Interviewer: The target is a bacterial DUF3024 domain-containing protein: MRNELDLSFRVQGQSVEIFEIRPMWREPDKKIEGSVAKATYVKTSKVWKVYWQRADLKWHSYKPNPQVKTLAEFLEVVDRDEYACFFG

The starting antibody Fv is: VH: EVKLVESGGDLVKPGGSLKLSCAASGFKFRRKSMSWVRQTPDKRLEWVATIRYKGGEKYYPDSVKGRFTISRDNAKNTLYLQMSSLKSEDTAMYYCAREFIFMGTLFPYWGQGTTVTVSS VL: DIELTQSPSSLTVTAGEKVTMSCKSSQSVAPISDMIHPFTWYQQKPGQPPKLLIYWASMRNSGVPDRFTGSGSGRDFTLTISSVQAEDLAVYYCQNNEQPPTTFGAGTKLELK

Modelled complex:
């Protein structure tokens, strides 16, 4: 399906990142990625640290839930998007 | 608490039209993609429509494409399904479903359903 | 479209028994990563809508008891209930989330003696 917004994720090391994939304006056969959220597992404390990407394109701690115990909880936090940080 | 309440199901004749509604509460409706999923009398589940958040892109399987239109009113927190050219195989319980934000058609929340019967 | 074949179509078991049911995809389901297989299980109790049970083939949704375990890859996925309880009486549906259109299996009905 062309011209649809896609959300996807990738796993790199101990991090899970959620990102959007969308076609480029005026070049619909090309895709761009926009980072949304990231969780990084900290083995020593056995928690996932939660980050979001702000307009400066840098990862910032997600202060309402800076860490969660499980990956499923991270996904629920992003799904809830209580403060409109992830999906603006 | 997430709550989805469908309405508008009815008995209609083949070739007829019907519009379903789903009232949503307990979440930020405008920021969630929404879907309709139906369950036929033999208990099979079939996805029938999705409308994306943000851009409002609409997706349908071939079985309903051109006959069904999904729409939403974000000011009223309401999802709609306009059905036309109804066939007997469209007889089903129609569920409103909220997707999980990044899995497209993954549904953590469903309404109670509204029944559509297409019969002569 | 991807066809999903669930087996068995029904099971009758005694409370406390281990139950395994399968869902076979007509095409291999490509993983997004080694932990992310876009494959889902739902539980539907009589008179209720489906309830999300497991996603990513093996991730339990919040509030789902540990006795539910999902596994599999490629074309072959399973749901296991390690010790069936009375509240587990339901029809269980699998779903492919990899390619549009998303499709569901026909269900496995679980009953107790």
């Amino acid at each position: 399906m062309r011209n649809e917004l896609d959300l996807s994720f990738r796993v790199q090391g101990q991090s899970v990142e959620i990102f959007e994939i969308r076609p480029m304006w005026r070049e619909p056969d090309k895709k761009i990625e926009g980072s949304v959220a990231k969780a990084t597992y900290v083995k020593t404390s056995k928690v996932w640290k939660v980050y979001w990407q702000r307009a400066d394109l840098k990862w910032h701690s997600y202060k309402p839930n800076p860490q969660v115990k499980t990956l499923a909880e991270f996904l629920e936090v992003v799904d809830r998007d209580e403060y409109a940080c992830f999906f603006g | 608490e997430v709550k989805l309440v469908e309405s508008g199901g009815d008995l209609v004749k083949p070739g007829g039209s019907l519009k379903l509604s789903c009232a949503a509460s307990g979440f930020k409706f405008r920021r969630k993609s929404m879907s309709w999923v139906r369950q036929t009398p033999d208990k099979r589940l079939e996805w029938v429509a999705t409308i994306r958040y943000k851009g409002g892109e609409k997706y349908y399987p071939d079985s309903v494409k051109g006959r069904f239109t999904i729409s939403r009113d974000n000011a009223k927190n309401t999802l709609y399904l306009q059905m036309s050219s109804l066939k007997s195989e469209d007889t089903a319980m129609y569920y409103c479903a909220r997707e999980f934000i990044f899995m497209g058609t993954l549904f953590p929340y469903w309404g109670q359903g509204t029944t559509v019967t297409v019969s002569s | 479209d991807i066809e999903l074949t669930q087996s068995p179509s029904s099971l009758t078991v005694t409370a406390g028994e281990k139950v395994t049911m399968s869902c076979k995809s007509s095409q291999s389901v490509a993983p997004i990563s080694d932990m992310i297989h876009p494959f889902t299980w739902y539980q539907q109790k009589p008179g209720q809508p489906p309830k999300l049970l497991i996603y990513w083939a093996s991730m339990r949704n919040s509030g789902v008891p540990d006795r539910f375990t999902g596994s599999g890859s490629g074309r072959d996925f399973t749901l296991t209930i390690s010790s069936v309880q009375a509240e587990d009486l339901a029809v269980y549906y699998c779903q492919n989330n990899e390619q549009p259109p998303t499709t569901f299996g026909a269900g496995t009905k679980l009953e107790l003696k």

Designer: All structures and outcomes here are computed predictions, and none is confirmed by experiment.

Interviewer: Numbering sequentially along each chain, with H: for heavy, L: for light and target residues unprefixed, what do H:Lys32 to Tyr and H:Phe102 to Ile do?

Designer: The modelled interaction gets weaker. H:Lys32, in CDR-H1, forms a salt bridge with Asp79, while H:Phe102, in CDR-H3, rests against Phe9, Ile18 and Leu75. The candidate cannot be placed reliably, and losing either the charge or the ring could be responsible.

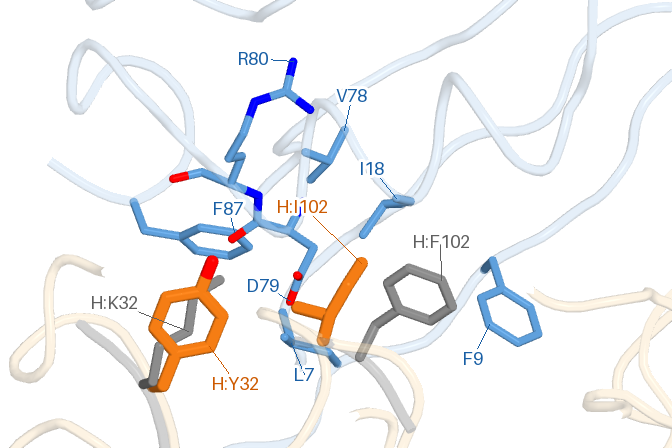
H:Lys32 to Tyr and H:Phe102 to Ile are overlaid on the earlier pose, old side chains gray and new ones orange, with target residues including Phe9 and Asp79 blue. Throughout, dashed lines are the polar contacts of just the one model drawn; only those that persist from model to model count as bonds in the text.

Interviewer: What about H:Phe100 to Ile with H:Phe102 to Leu?

Designer: A predicted loss. The original rings together cover Phe9, Ile18 and the helix at Leu75, Glu76 and Asp79. Smaller side chains may fill that space poorly, though their placement is uncertain.

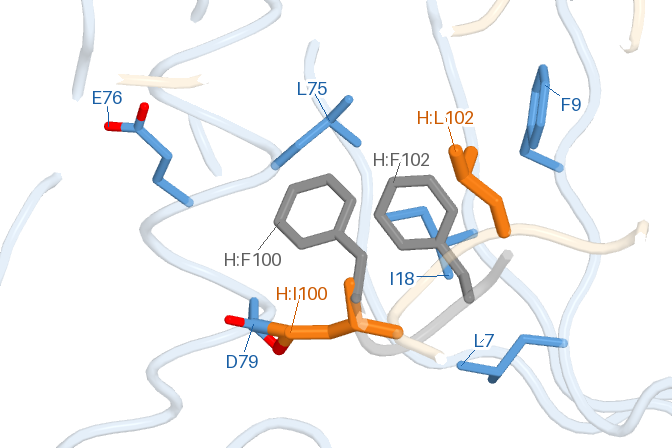
H:Phe100 to Ile and H:Phe102 to Leu appear with Phe9 and Leu75.

Interviewer: And H:Lys32 to Tyr with H:Arg52 to Ser?

Designer: This candidate is less likely to bind, by the model. It gives up the charge facing Asp79 and the CDR-H2 arginine that hydrogen-bonds to Leu5's backbone. No dependable pose shows what replaces them.

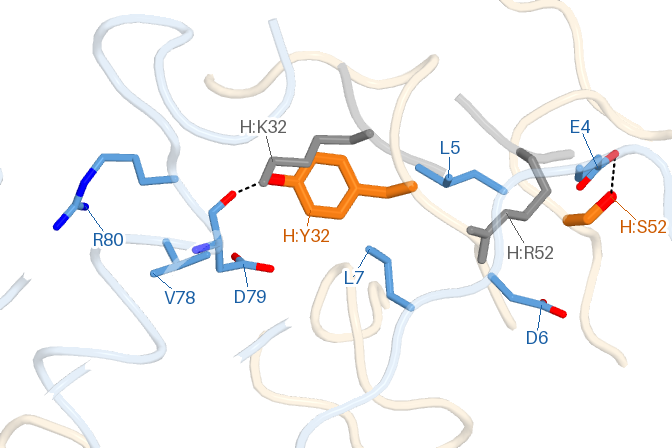
H:Lys32 to Tyr and H:Arg52 to Ser appear with Leu5 and Asp79.

Interviewer: How does H:Arg98 to Asn fare?

Designer: It is computed to be unfavorable. This CDR-H3 arginine also pairs with Asp79. The new geometry is unclear, but neutral asparagine cannot form a salt bridge, which probably explains the loss.

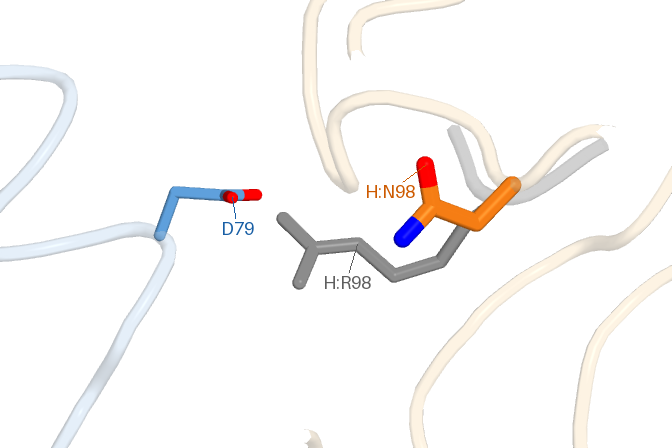
H:Arg98 to Asn is shown beside Asp79.

Interviewer: What follows from H:Gly55 to Ser and L:Ile32 to Leu?

Designer: Predicted binding is about the same, so the starting sequence remains the working design. The CDR-H2 serine grazes Asp6, where glycine had no steady partner. In CDR-L1, leucine keeps Phe9 and adds Arg2, but L:Met35 loses Val11. These changes may cancel.

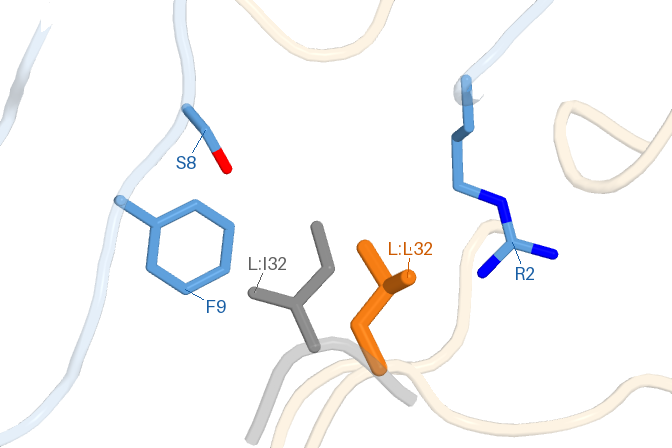
L:Ile32 to Leu appears with Arg2 and Phe9.

Interviewer: And H:Phe100 to Met with L:Ile32 to Ser?

Designer: The modelled interaction weakens, leaving no trustworthy pose. Flexible methionine may cover the helix less well than a flat ring, and serine offers Phe9 less hydrophobic surface than isoleucine. Their effects cannot be separated.

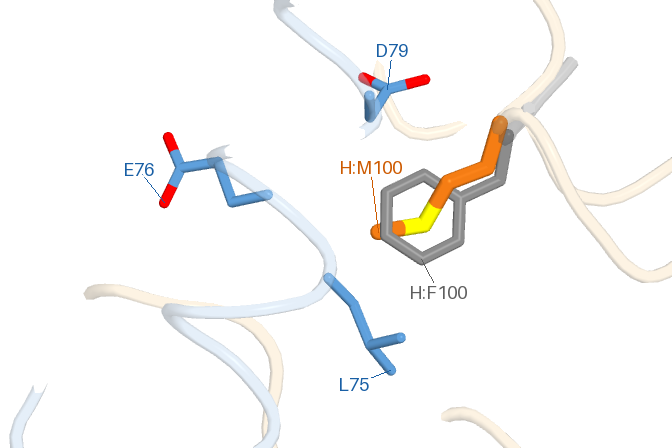
H:Phe100 to Met is drawn with Leu75, Glu76 and Asp79.

Interviewer: What about H:Lys28 to Ser and H:Arg98 to Leu?

Designer: A large predicted loss. H:Lys28, in CDR-H1, only brushes Asp81 and Glu82, whereas H:Arg98 pairs with Asp79. The asparagine result makes that bridge the likelier cause, but the pose is unresolved and both edits may contribute.

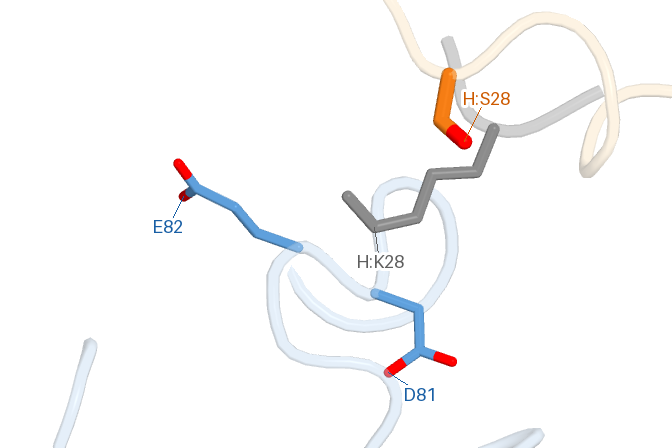
H:Lys28 to Ser appears with Asp81 and Glu82.

Interviewer: How about L:Ile32 to Val with L:Ser33 to His?

Designer: The pair is computed to be neutral and is not kept. Valine retains only a glancing contact with Phe9, histidine sits against Val11 as serine did, and H:Ile101 picks up Leu7. This part of CDR-L1 seems tolerant.

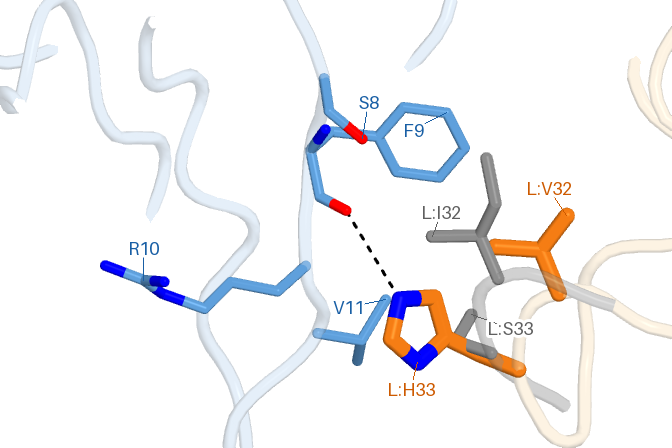
L:Ile32 to Val and L:Ser33 to His appear with Phe9 and Val11.

Interviewer: What does H:Ile101 to Leu do?

Designer: It brings a predicted gain and enters the working design. Leucine keeps the packing against Val78 and Asp79 and the backbone hydrogen bond to Asp79, while trading Phe87 for Phe9 and Leu75. The pose shifts: H:Phe102 leaves Phe9 and gains Phe87, L:Met35 reaches Val16, and L:Pro100 meets Met1. Branching farther from the backbone apparently fits better between the target's strand and helix.

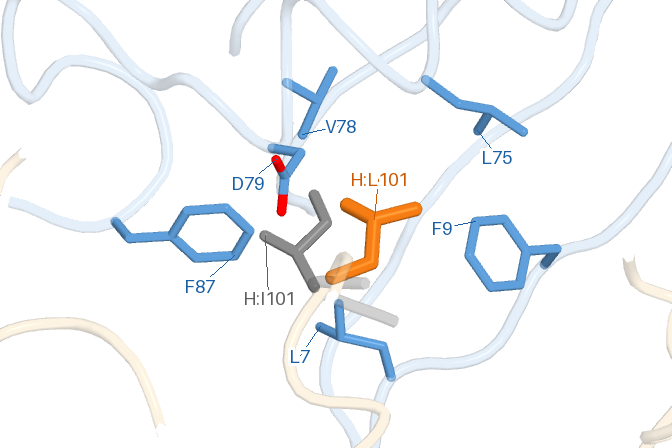
H:Ile101 to Leu is drawn with Phe9, Leu75, Val78 and Phe87.

Interviewer: And H:Arg52 to Ser with H:Tyr53 to Arg?

Designer: Little changes in predicted binding, and neither is kept. In the working design, both original residues engage Glu4. Serine replaces the salt bridge there with a hydrogen bond, while the new arginine bridges to Asp6 instead, plausibly an even exchange.

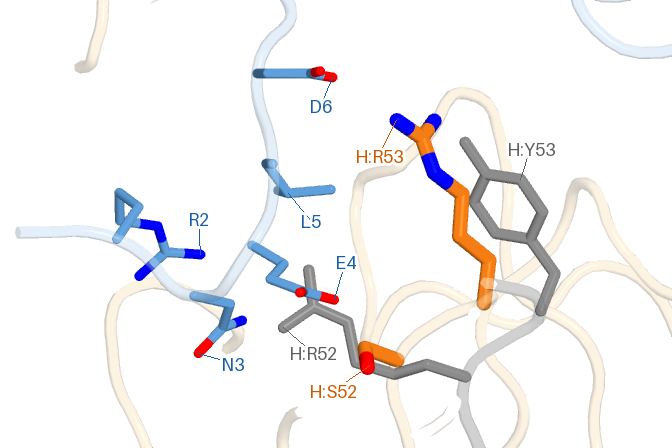
H:Arg52 to Ser and H:Tyr53 to Arg appear with Glu4 and Asp6.

Interviewer: What about H:Arg30 to Ser with H:Lys32 to Tyr?

Designer: The candidate is much less likely to bind, by the model, and its placement is unreliable. H:Arg30 has no stable target contact, so suspicion falls on losing the lysine's bridge to Asp79.

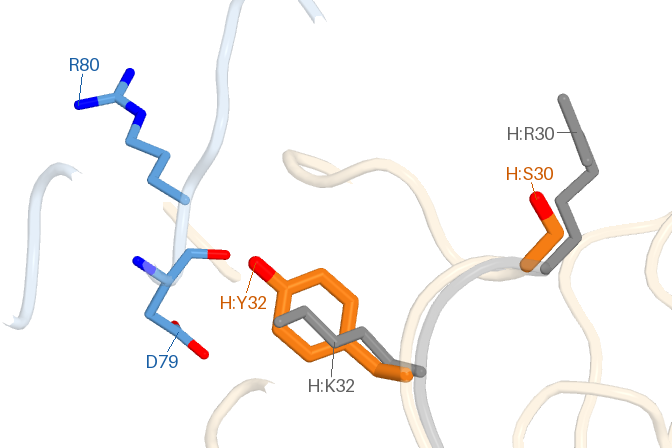
H:Arg30 to Ser and H:Lys32 to Tyr are overlaid on the earlier pose near Asp79.

Interviewer: And H:Lys32 to Tyr alone?

Designer: It is computed to be strongly unfavorable by itself. Lysine engages both the carboxylate and the backbone of Asp79. Tyrosine's position is uncertain, but a bulky, neutral ring presumably cannot do both jobs.

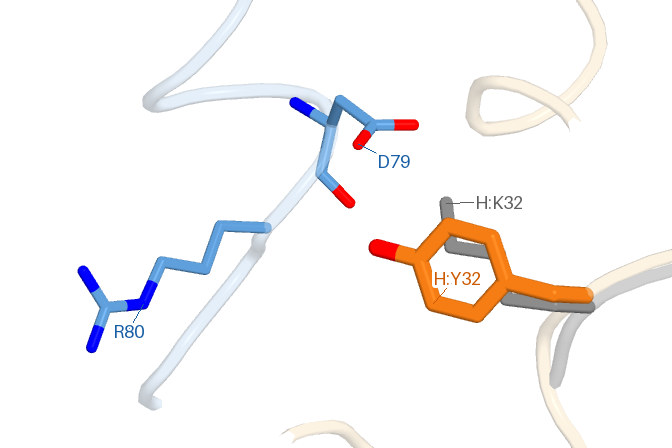
H:Lys32 to Tyr is overlaid on the earlier pose near Asp79 and Arg80.

Interviewer: How do H:Arg31 to Leu and H:Leu101 to Pro fare?

Designer: The modelled interaction gets far weaker, with no clear pose. Leucine cannot reproduce the arginine's hydrogen bond to Gly88's backbone. Proline has less hydrophobic reach and no amide hydrogen, potentially disrupting the backbone bond to Asp79. Either edit could be costly.

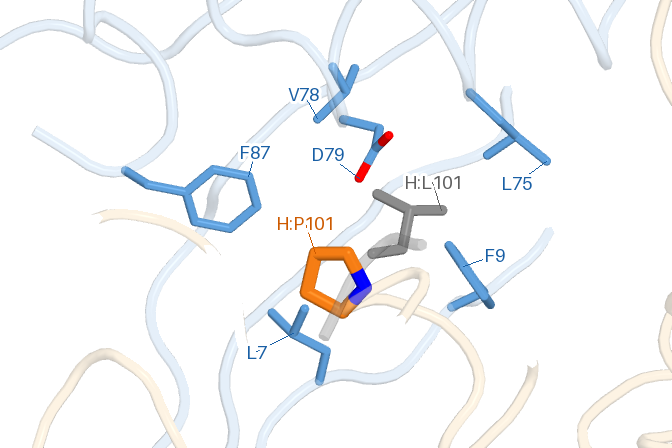
H:Leu101 to Pro appears with Phe9, Leu75 and Asp79.

Interviewer: What about H:Arg52 to Ser with L:Ile32 to Asn?

Designer: A predicted gain, and both carry forward. Serine abandons the Glu4 salt bridge, and L:32 now has no steady target contact with either side chain, so direct contacts do not explain it. Elsewhere, L:Asp34 gains Arg10 and a hydrogen bond to Val11's backbone, and L:Met35 gains Phe9, while H:Arg31 loses its Gly88 bond. CDR-L1 may settle better along the strand.

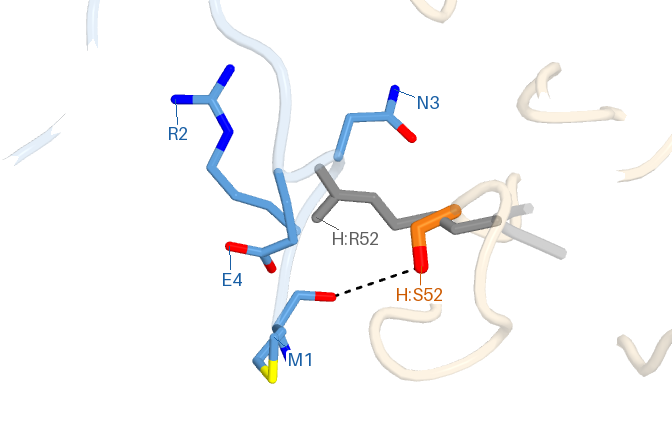
H:Arg52 to Ser is shown with Met1 through Glu4.

Interviewer: And H:Tyr59 to Asn with L:Ser62 to Val?

Designer: This candidate is more likely to bind, by the model, and becomes the working design. Asparagine drops tyrosine's faint contact with Arg2. In CDR-L2, valine exchanges a hydrogen bond to Glu76 for packing against Ala72, Glu73 and Glu76, while L:Asp34 loses Arg10. Broader helix coverage may help, though neither edit is isolated.

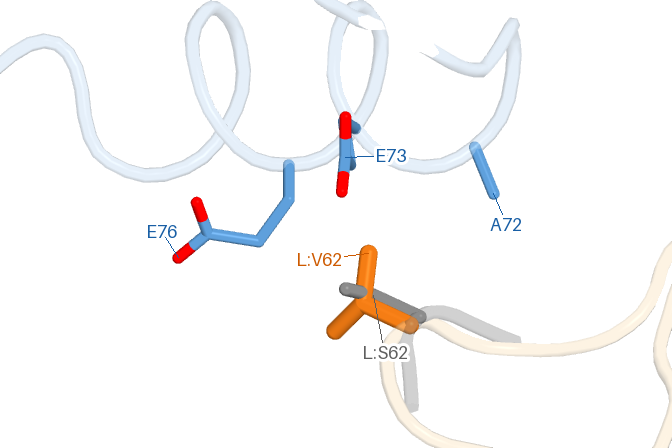
L:Ser62 to Val appears with Ala72, Glu73 and Glu76.

Interviewer: What comes of H:Lys32 to Tyr with H:Leu101 to Ile?

Designer: A large predicted loss. Tyrosine keeps the bond to Asp79's backbone but forfeits the salt bridge. Isoleucine keeps its own backbone bond, yet lies against Phe87 instead of Leu7, Phe9 and the helix. As the pose shifts, H:Lys28 and H:Arg31 lose hydrogen bonds to the target's loop backbone. New contacts from H:Gly56 and H:Phe102 apparently cannot compensate.

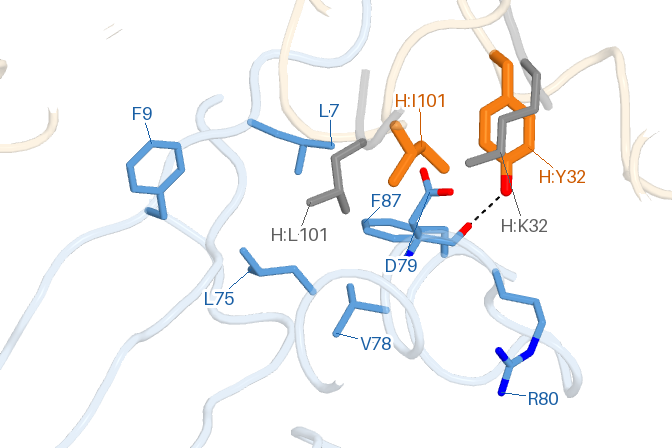
H:Lys32 to Tyr and H:Leu101 to Ile appear with Phe9, Asp79 and Phe87.

Interviewer: Which design is best overall?

Designer: The one combining H:Ile101 to Leu, H:Arg52 to Ser, L:Ile32 to Asn, H:Tyr59 to Asn and L:Ser62 to Val. Its predicted gain over the start is large, with moderate confidence in the interface.

Its sequence is: VH: EVKLVESGGDLVKPGGSLKLSCAASGFKFRRKSMSWVRQTPDKRLEWVATISYKGGEKNYPDSVKGRFTISRDNAKNTLYLQMSSLKSEDTAMYYCAREFLFMGTLFPYWGQGTTVTVSS VL: DIELTQSPSSLTVTAGEKVTMSCKSSQSVAPNSDMIHPFTWYQQKPGQPPKLLIYWASMRNVGVPDRFTGSGSGRDFTLTISSVQAEDLAVYYCQNNEQPPTTFGAGTKLELK

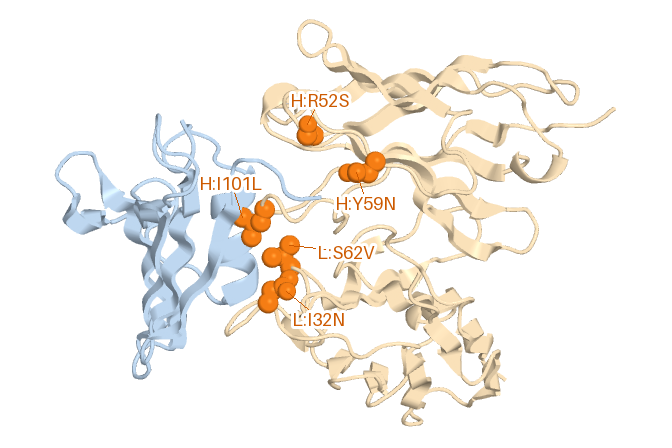
The whole final complex shows the target pale blue, the binder pale orange and the changed side chains as orange spheres.

Interviewer: What does this target want from a binder?

Designer: The predictions favor positive charges around Asp79, from H:Lys32 and H:Arg98, beside hydrophobic cover for the strand and helix around Phe9 and Leu75. Leucine is preferred over isoleucine at H:101, flanked by H:Phe100 and H:Phe102 and supported by L:Ile36, L:Tyr55 and L:Trp56. At the edges, they favor serine at H:52 paired with asparagine at L:32, and asparagine at H:59 paired with valine at L:62. They argue against tyrosine at H:32 and removing the charge at H:98 and, less certainly because those edits come in pairs, against replacing the CDR-H3 phenylalanines or putting proline at H:101.